# Working through a nanobody interface with a gp53-like domain

The starting design is a 124-residue nanobody (VHH) against a gp53-like domain-containing protein from Enterobacteriaceae.

Target: MSSFAASLSGNGWQKLPSGLIIQWAQILSNSGGFAPWTYPIAFPSACLQVYATPFVGASAQDFSLTMIGNPGKTATTTACYVSGVQSSTTGQIGVRYLAIGY

Starting nanobody: QVKLEESGGGSVQTGGSLRLTCAASGRTIIDFVMGWFRQAPGKEREFVSGIIVPDGSTGYADSVKGRFTISRDNAKNTVDLQMNSLKPEDTAIYYCAAFDATISPSSSSDNGYWGQGTQVTVSS

This is the structural model for those sequences.
Amino acid sequence: MSSFAASLSGNGWQKLPSGLIIQWAQILSNSGGFAPWTYPIAFPSACLQVYATPFVGASAQDFSLTMIGNPGKTATTTACYVSGVQSSTTGQIGVRYLAIGY
Amino acid sequence: QVKLEESGGGSVQTGGSLRLTCAASGRTIIDFVMGWFRQAPGKEREFVSGIIVPDGSTGYADSVKGRFTISRDNAKNTVDLQMNSLKPEDTAIYYCAAFDATISPSSSSDNGYWGQGTQVTVSS
């Protein structure tokens, strides 16, 4: 019945009949460049993969992104660090997340 | 509301070891993502290591992978950085940072807390 339950918004999720859960978000980094994300749904069994990309809008910029944590251990929360060079100004950098698990 | 205090810094010779501790007070860090950062003179602050405290997942910068180990102690409300096989290029001020994973930062507020830093000096 609810095998296809979903919250289809910019920060949302989709459950599939197999038990797979797909979750996504756009998160702003803090002034230190960290972008922690607590999933809307804690994965009951395991987080299989988490992907992240920086999102900067208008201008292409070289950002380095370091994922924190290992797949399979990030059942409730993930994070990344985005190193970005904006001369001494503190900037929030957008991060788009995709998490897949069950 | 969270205060971070780093300790364990100092001077060592190349190849030596140090253990840094970040002690948090004010709140338990169970819902936090914490990290170690460093800044050498004339360089930008760089990421060293991070830990997702709820489940213990860790990440490392390539330059320290295999030499440094981050760990947590929820009972002591601390996060440690064990630094082995130290090199002169590891010389820097090391900062602990903590970010409440349940709060999204906005353009007018931040979810992060930073320590004061502790000096690590590795001589050749």

Numbering is sequential along each chain rather than by an antibody scheme. The binder lies across the target's strands, with V33, F37, F47 and F99 gathered around target F34. CDR2 meets the region around target I68, while CDR3 reaches target N30 and S31.

Nothing here is measured in a lab: the structures and the effect of every change are computed predictions. Each candidate changes binder residues in the template, meaning the best design so far.

## 1. I52->S/S106->T

I52 rests against target I68, G69, T77 and T78, and the S106 backbone hydrogen-bonds to target Q92. After I52->S/S106->T, the binder is predicted to show a large loss in affinity relative to the template. No reliable pose emerges. Serine probably leaves the hydrophobic patch uncovered, though threonine may contribute.

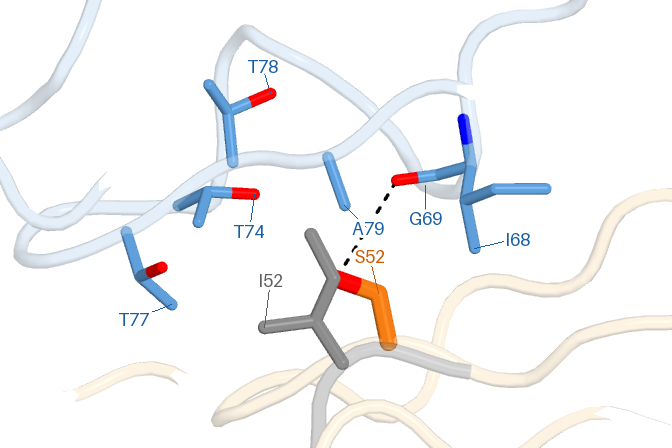
I52->S near target I68, G69, T77 and T78, with the old side chain gray, the new one orange and target residues blue. Throughout, dashed lines are the polar contacts of just the one model drawn; the discussion ignores those that don't recur across predictions.

## 2. G35->K/F99->W

Consider G35->K/F99->W, where G35 grazes target F34 and F99 lies against target N30 and F34. Predicted affinity is sharply lowered, and the binder's placement becomes uncertain. Both changes add bulk beside the same target ring, so either could crowd it.

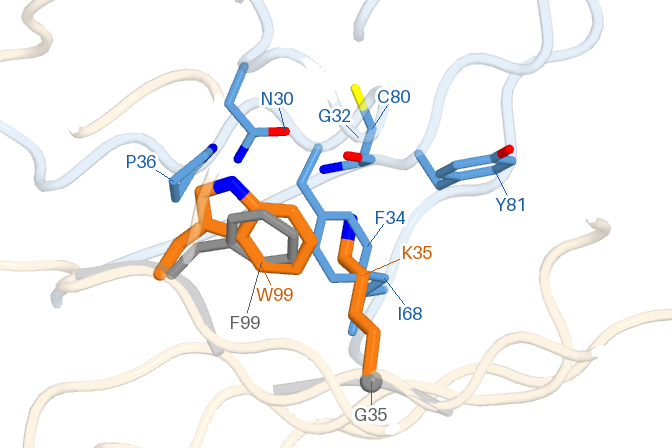
G35->K/F99->W laid onto the template's pose, near target N30, F34 and Y81.

## 3. G50->Y

G50 in CDR2 only brushes target I68. When G50->Y is introduced into the template, predicted binding declines steeply, with no convincing complex. The glycine's scant contact may hide a close fit with no room for a ring.

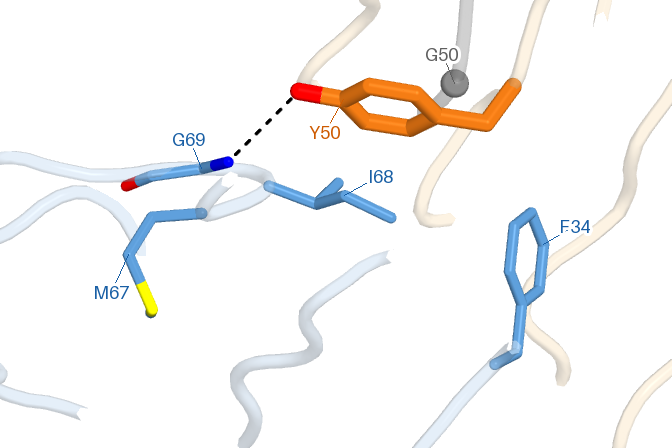
G50->Y near target F34, M67 and I68.

## 4. G35->R/S106->I

G35 sits just by target F34, and S106 makes its backbone bond to target Q92. Predicted binding after G35->R/S106->I is much weaker, and no pose is dependable. A long, charged arginine may be hard to bury here, but its effect cannot be separated from the isoleucine's.

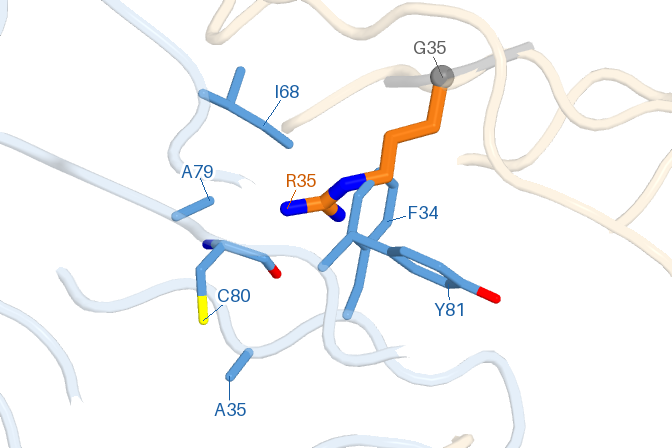
G35->R laid onto the template's pose, near target F34, I68 and Y81.

## 5. M34->V/A101->I

Binder M34 hardly meets target F34, and A101 in CDR3 hydrogen-bonds through its backbone to target T38. After M34->V/A101->I, the binder is expected to show a large gain in affinity, and this becomes the template.

I101 now packs against target P36 and T77, while V34 remains peripheral. Binder T58 gains a backbone bond to target N70, although V33 loses target P36 and A79, and I52 loses target T77. The new hydrophobic packing is a plausible cause, but valine could also help by settling CDR1.

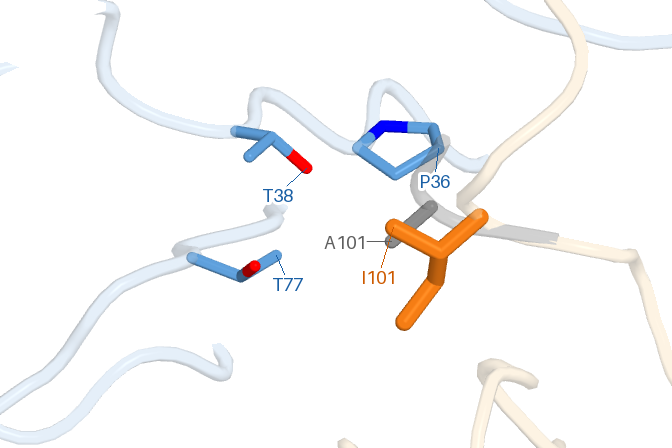
A101->I near target P36, T38 and T77.

## 6. G59->Q

Consider G59->Q, at a CDR2 glycine that skims target T66, M67 and I68. Predicted affinity falls far below the template's. Glutamine contacts target T66 and I68 and hydrogen-bonds to the M67 backbone. However, binder F47 loses target T66 and T58 loses its bond to target N70, suggesting that the new side chain displaces its neighbours.

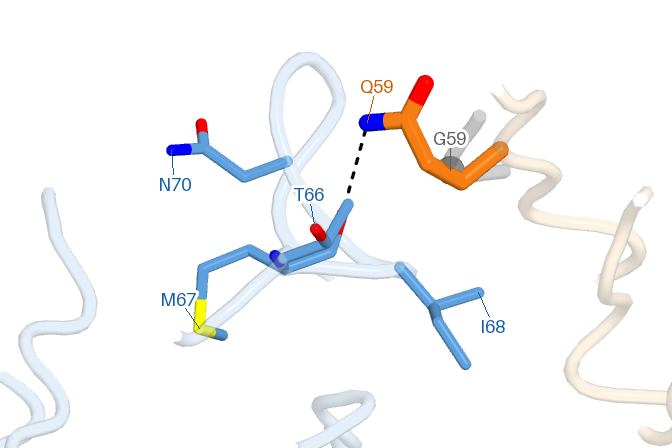
G59->Q near target T66, M67, I68 and N70.

## 7. G35->Q

G35 has only its faint contact with target F34. When G35->Q is introduced, modelled binding declines severely and no clear pose remains. A neutral side chain causing this on its own points to lack of space, which would also fit the lysine and arginine results.

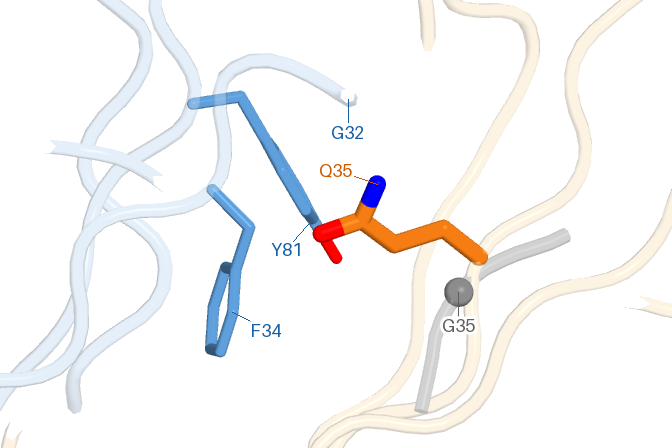
G35->Q near target G32, F34 and Y81.

## 8. F99->Y/D110->N

In the template, F99 covers target N30, G32 and F34, while D110 hydrogen-bonds to the side chain and backbone of target S31. Predicted binding after F99->Y/D110->N is weaker.

Y99 keeps only target F34. N110 touches target N30 and still bonds to S31, but not to its backbone. Binder I101 and S106 lose target T77 and Q92, respectively. Either the added hydroxyl or the missing charge could be unsettling CDR3.

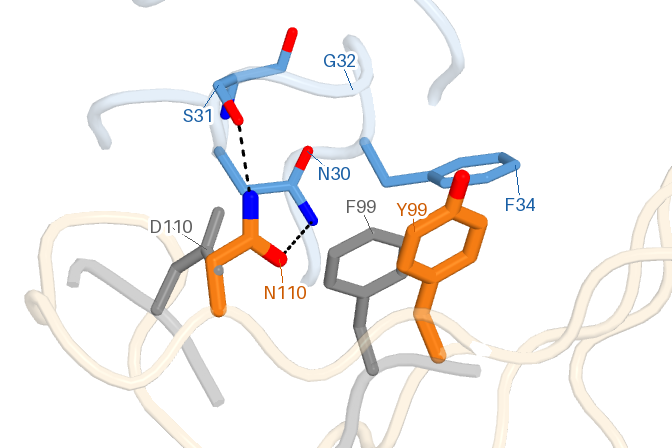
F99->Y/D110->N near target N30, S31, G32 and F34.

## 9. F99->H

F99 spans target N30, G32 and F34. After F99->H, the binder is predicted to show a major loss in affinity. Histidine hydrogen-bonds to target N30, but the ring packing disappears and the pose shifts. One polar bond apparently cannot replace phenylalanine's nonpolar face.

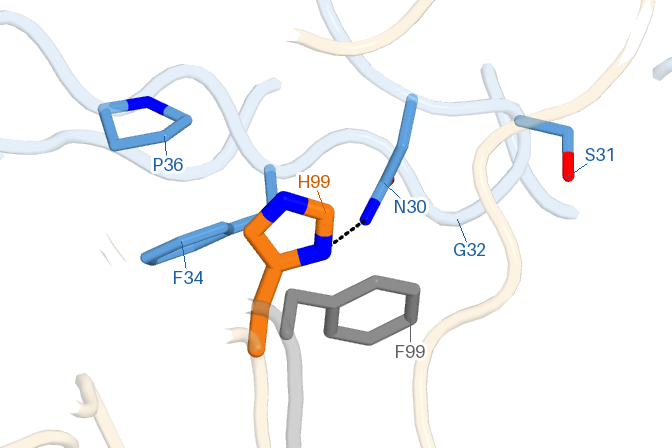
F99->H near target N30, G32 and F34.

## 10. P105->I/D110->S

Consider P105->I/D110->S, where P105 leans on target L28 and N30 and D110 bonds to target S31. Computed affinity is greatly lowered. The binder shifts, and neither new residue holds a steady contact. Proline may brace the loop while aspartate anchors it, and this candidate removes both.

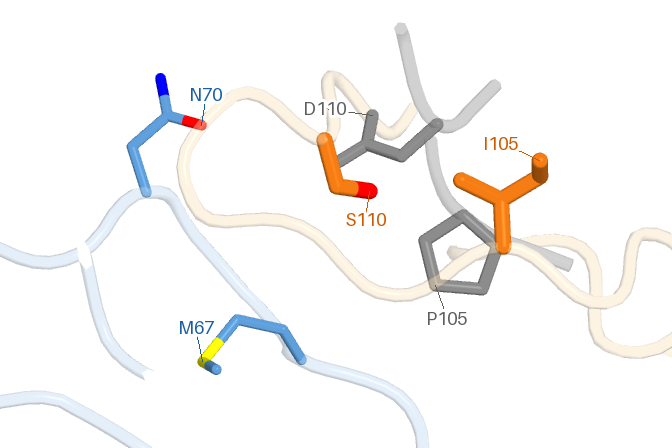
P105->I/D110->S with the old binder laid onto the new pose, showing target M67 and N70.

## 11. G35->Y/G59->M

These glycines lightly touch target F34 and target T66 to I68, respectively. When G35->Y/G59->M is introduced, predicted binding drops drastically, leaving no trustworthy pose. As with glutamine at each site, crowding is the likely problem.

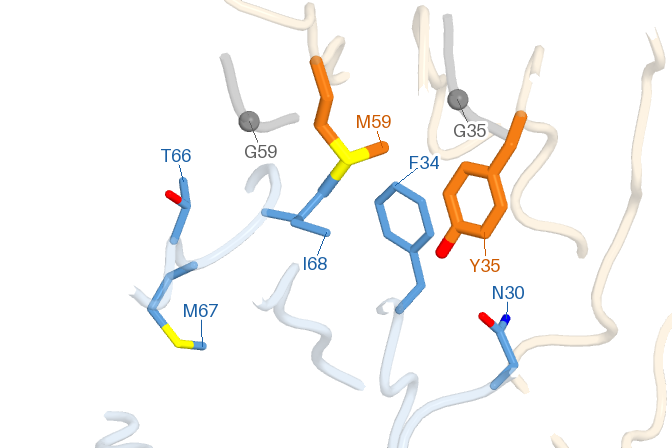
G35->Y/G59->M near target F34, T66, M67 and I68.

## 12. G50->Y/S57->R

G50 borders target I68, while S57 contacts target G69 and N70 and hydrogen-bonds to the N70 backbone. Predicted binding after G50->Y/S57->R is far weaker, with the pose unresolved. G50->Y does this alone, so we learn little about arginine.

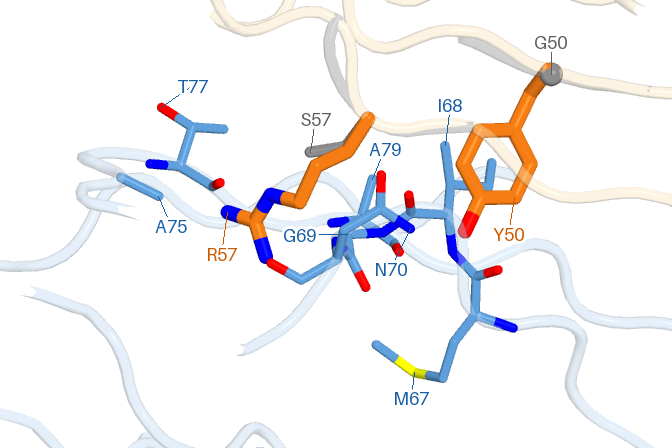
G50->Y/S57->R laid onto the template's pose, near target I68, G69 and N70.

## 13. I101->L

I101 sits against target P36 and T77. After I101->L, the binder is expected to show a large loss in affinity. Leucine touches the same residues, so the contacts do not explain it. Isoleucine's branch near the backbone may give a better fit or a steadier loop.

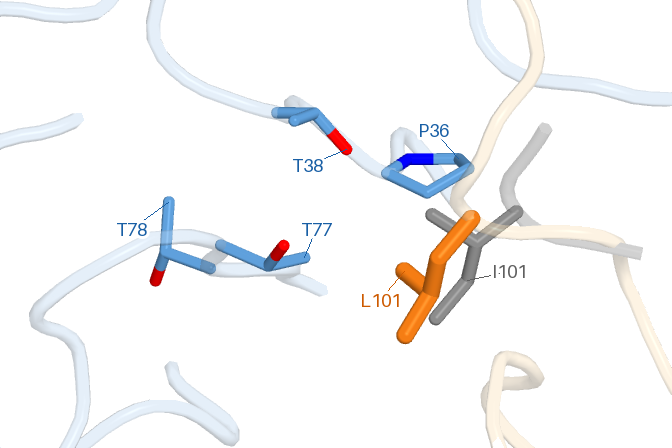
I101->L near target P36, T38 and T77.

## 14. S57->A

Consider S57->A, which removes the hydroxyl from a residue that contacts target G69 and bonds to the target N70 backbone. Predicted affinity is essentially unchanged, and the template stays.

Alanine only brushes the target. Binder I52 regains target T77, T58 trades its bond with target N70 for one with G69, and S106 loses target Q92. The serine's hydrogen bond seems dispensable.

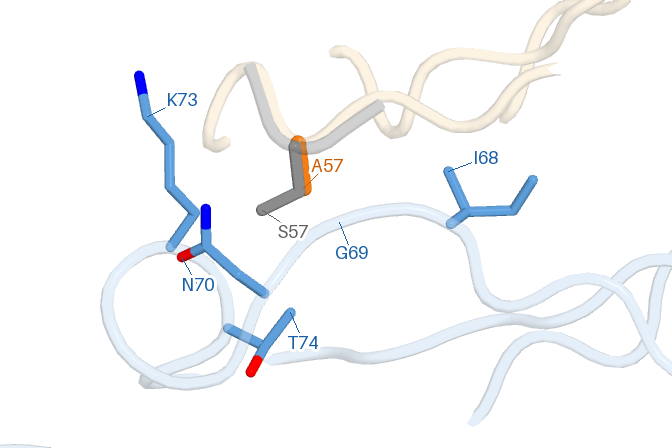
S57->A near target G69, N70, K73 and T74.

## 15. V33->Y

V33 in CDR1 rests on target F34. When V33->Y is introduced, predicted binding declines heavily, and the binder finds no well-defined position. Tyrosine is probably too large for this part of the hydrophobic cluster.

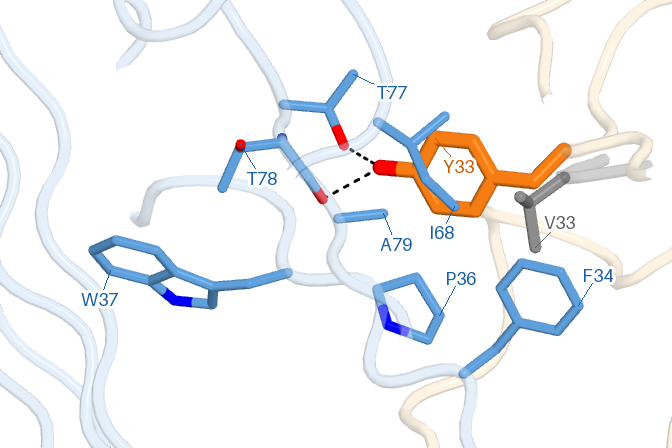
V33->Y near target F34, P36 and A79.

## 16. G59->V

G59 lies lightly over target T66 to I68. Predicted binding after G59->V is weaker, though the drop is smaller than with glutamine. Valine packs against target T66 and I68, and a few contacts form elsewhere, but binder F47 loses target T66 and F37 loses target Y81. Even a compact side chain seems to disturb the framework's fit.

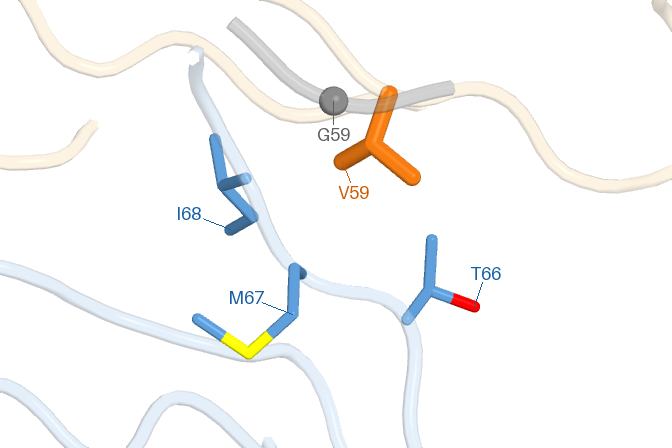
G59->V near target T66, M67 and I68.

## 17. V33->M/D110->T

V33 touches target F34, and D110 holds target S31. After V33->M/D110->T, the binder is predicted to show a loss in affinity. Methionine keeps target F34 and reaches A79, but T110 has no stable partner and binder I101 loses target T77. The missing bonds to S31 may outweigh the added packing, though methionine could carry its own cost.

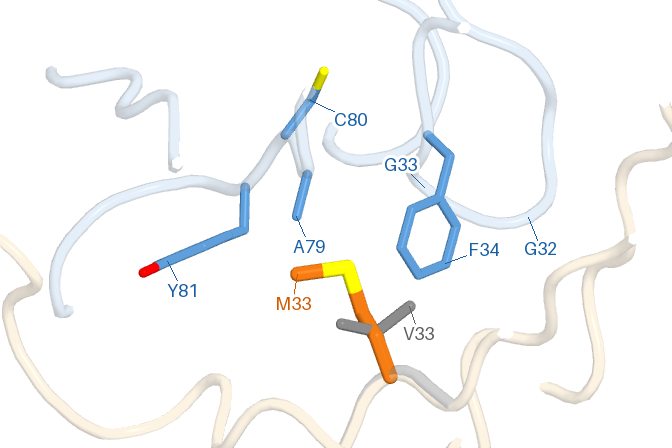
V33->M with the old binder laid onto the new pose, near target F34, A79 and Y81.

## 18. V33->F/D110->L

Consider V33->F/D110->L, again at the contacts with target F34 and S31. Predicted affinity is much lowered, and no credible pose forms. Phenylalanine may crowd the site as tyrosine seems to, and leucine's side chain cannot hydrogen-bond.

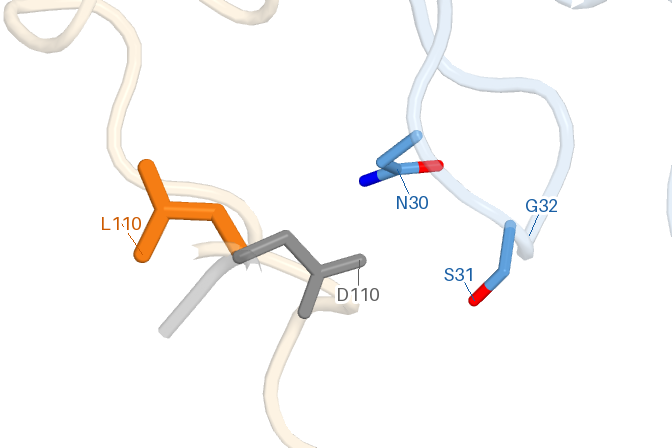
D110->L near target N30, S31 and G32.

## 19. S57->G

S57 lies against target G69 and N70, bonding to the latter's backbone. When S57->G is introduced, predicted binding improves, and the change is kept.

Glycine just grazes target I68 and G69. Binder V33 regains target P36 and I52 regains target T77, while T58 loses its bond to target N70. Since alanine gives no net gain, glycine's backbone freedom or smaller size may be what lets CDR2 settle.

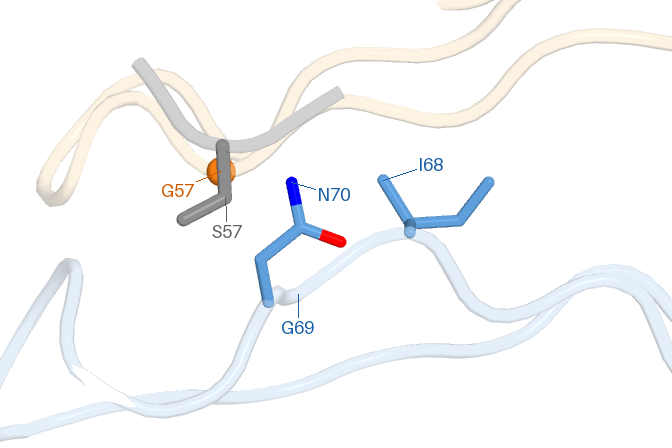
S57->G near target I68, G69 and N70.

## What this target wants from a binder

The best design is candidate 19, carrying M34->V/S57->G/A101->I. It is predicted to bind far better than the start, with moderate confidence in the modelled interface.

Final nanobody: QVKLEESGGGSVQTGGSLRLTCAASGRTIIDFVVGWFRQAPGKEREFVSGIIVPDGGTGYADSVKGRFTISRDNAKNTVDLQMNSLKPEDTAIYYCAAFDITISPSSSSDNGYWGQGTQVTVSS

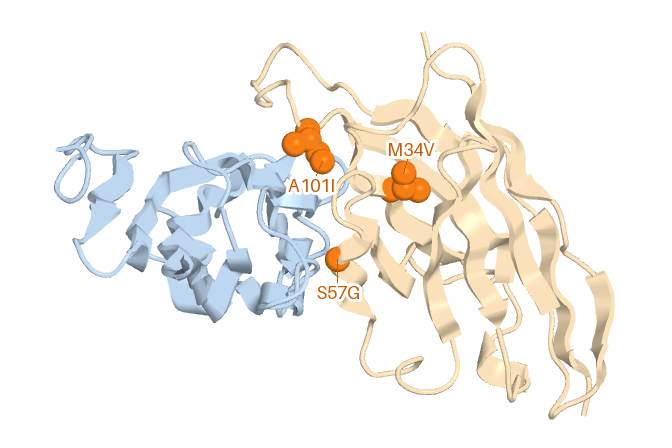
The whole final complex, with the target pale blue, the binder pale orange and the side chains changed from the start as orange spheres.

The predictions favor a close hydrophobic fit around target F34, supplied by binder V33, F37, F47 and F99. Position 33 does best compact and position 99 as phenylalanine. I52 covers target I68 and T77 to A79, and isoleucine at 101, adopted together with V34, is strongly preferred to leucine against target P36 and T77.

Around that core, P105 rests on target L28 and N30, D110 bonds to target S31, and D55, never varied, bonds to target T76 and T77. Keeping I52, P105 and D110 looks sensible, although each is only tested alongside another change.

The predictions also favor glycine at binder positions 35, 50, 57 and 59. They argue against filling the apparent gaps at 35, 50 and 59, putting a ring at 33, or trading the packing at 99 for a hydrogen bond.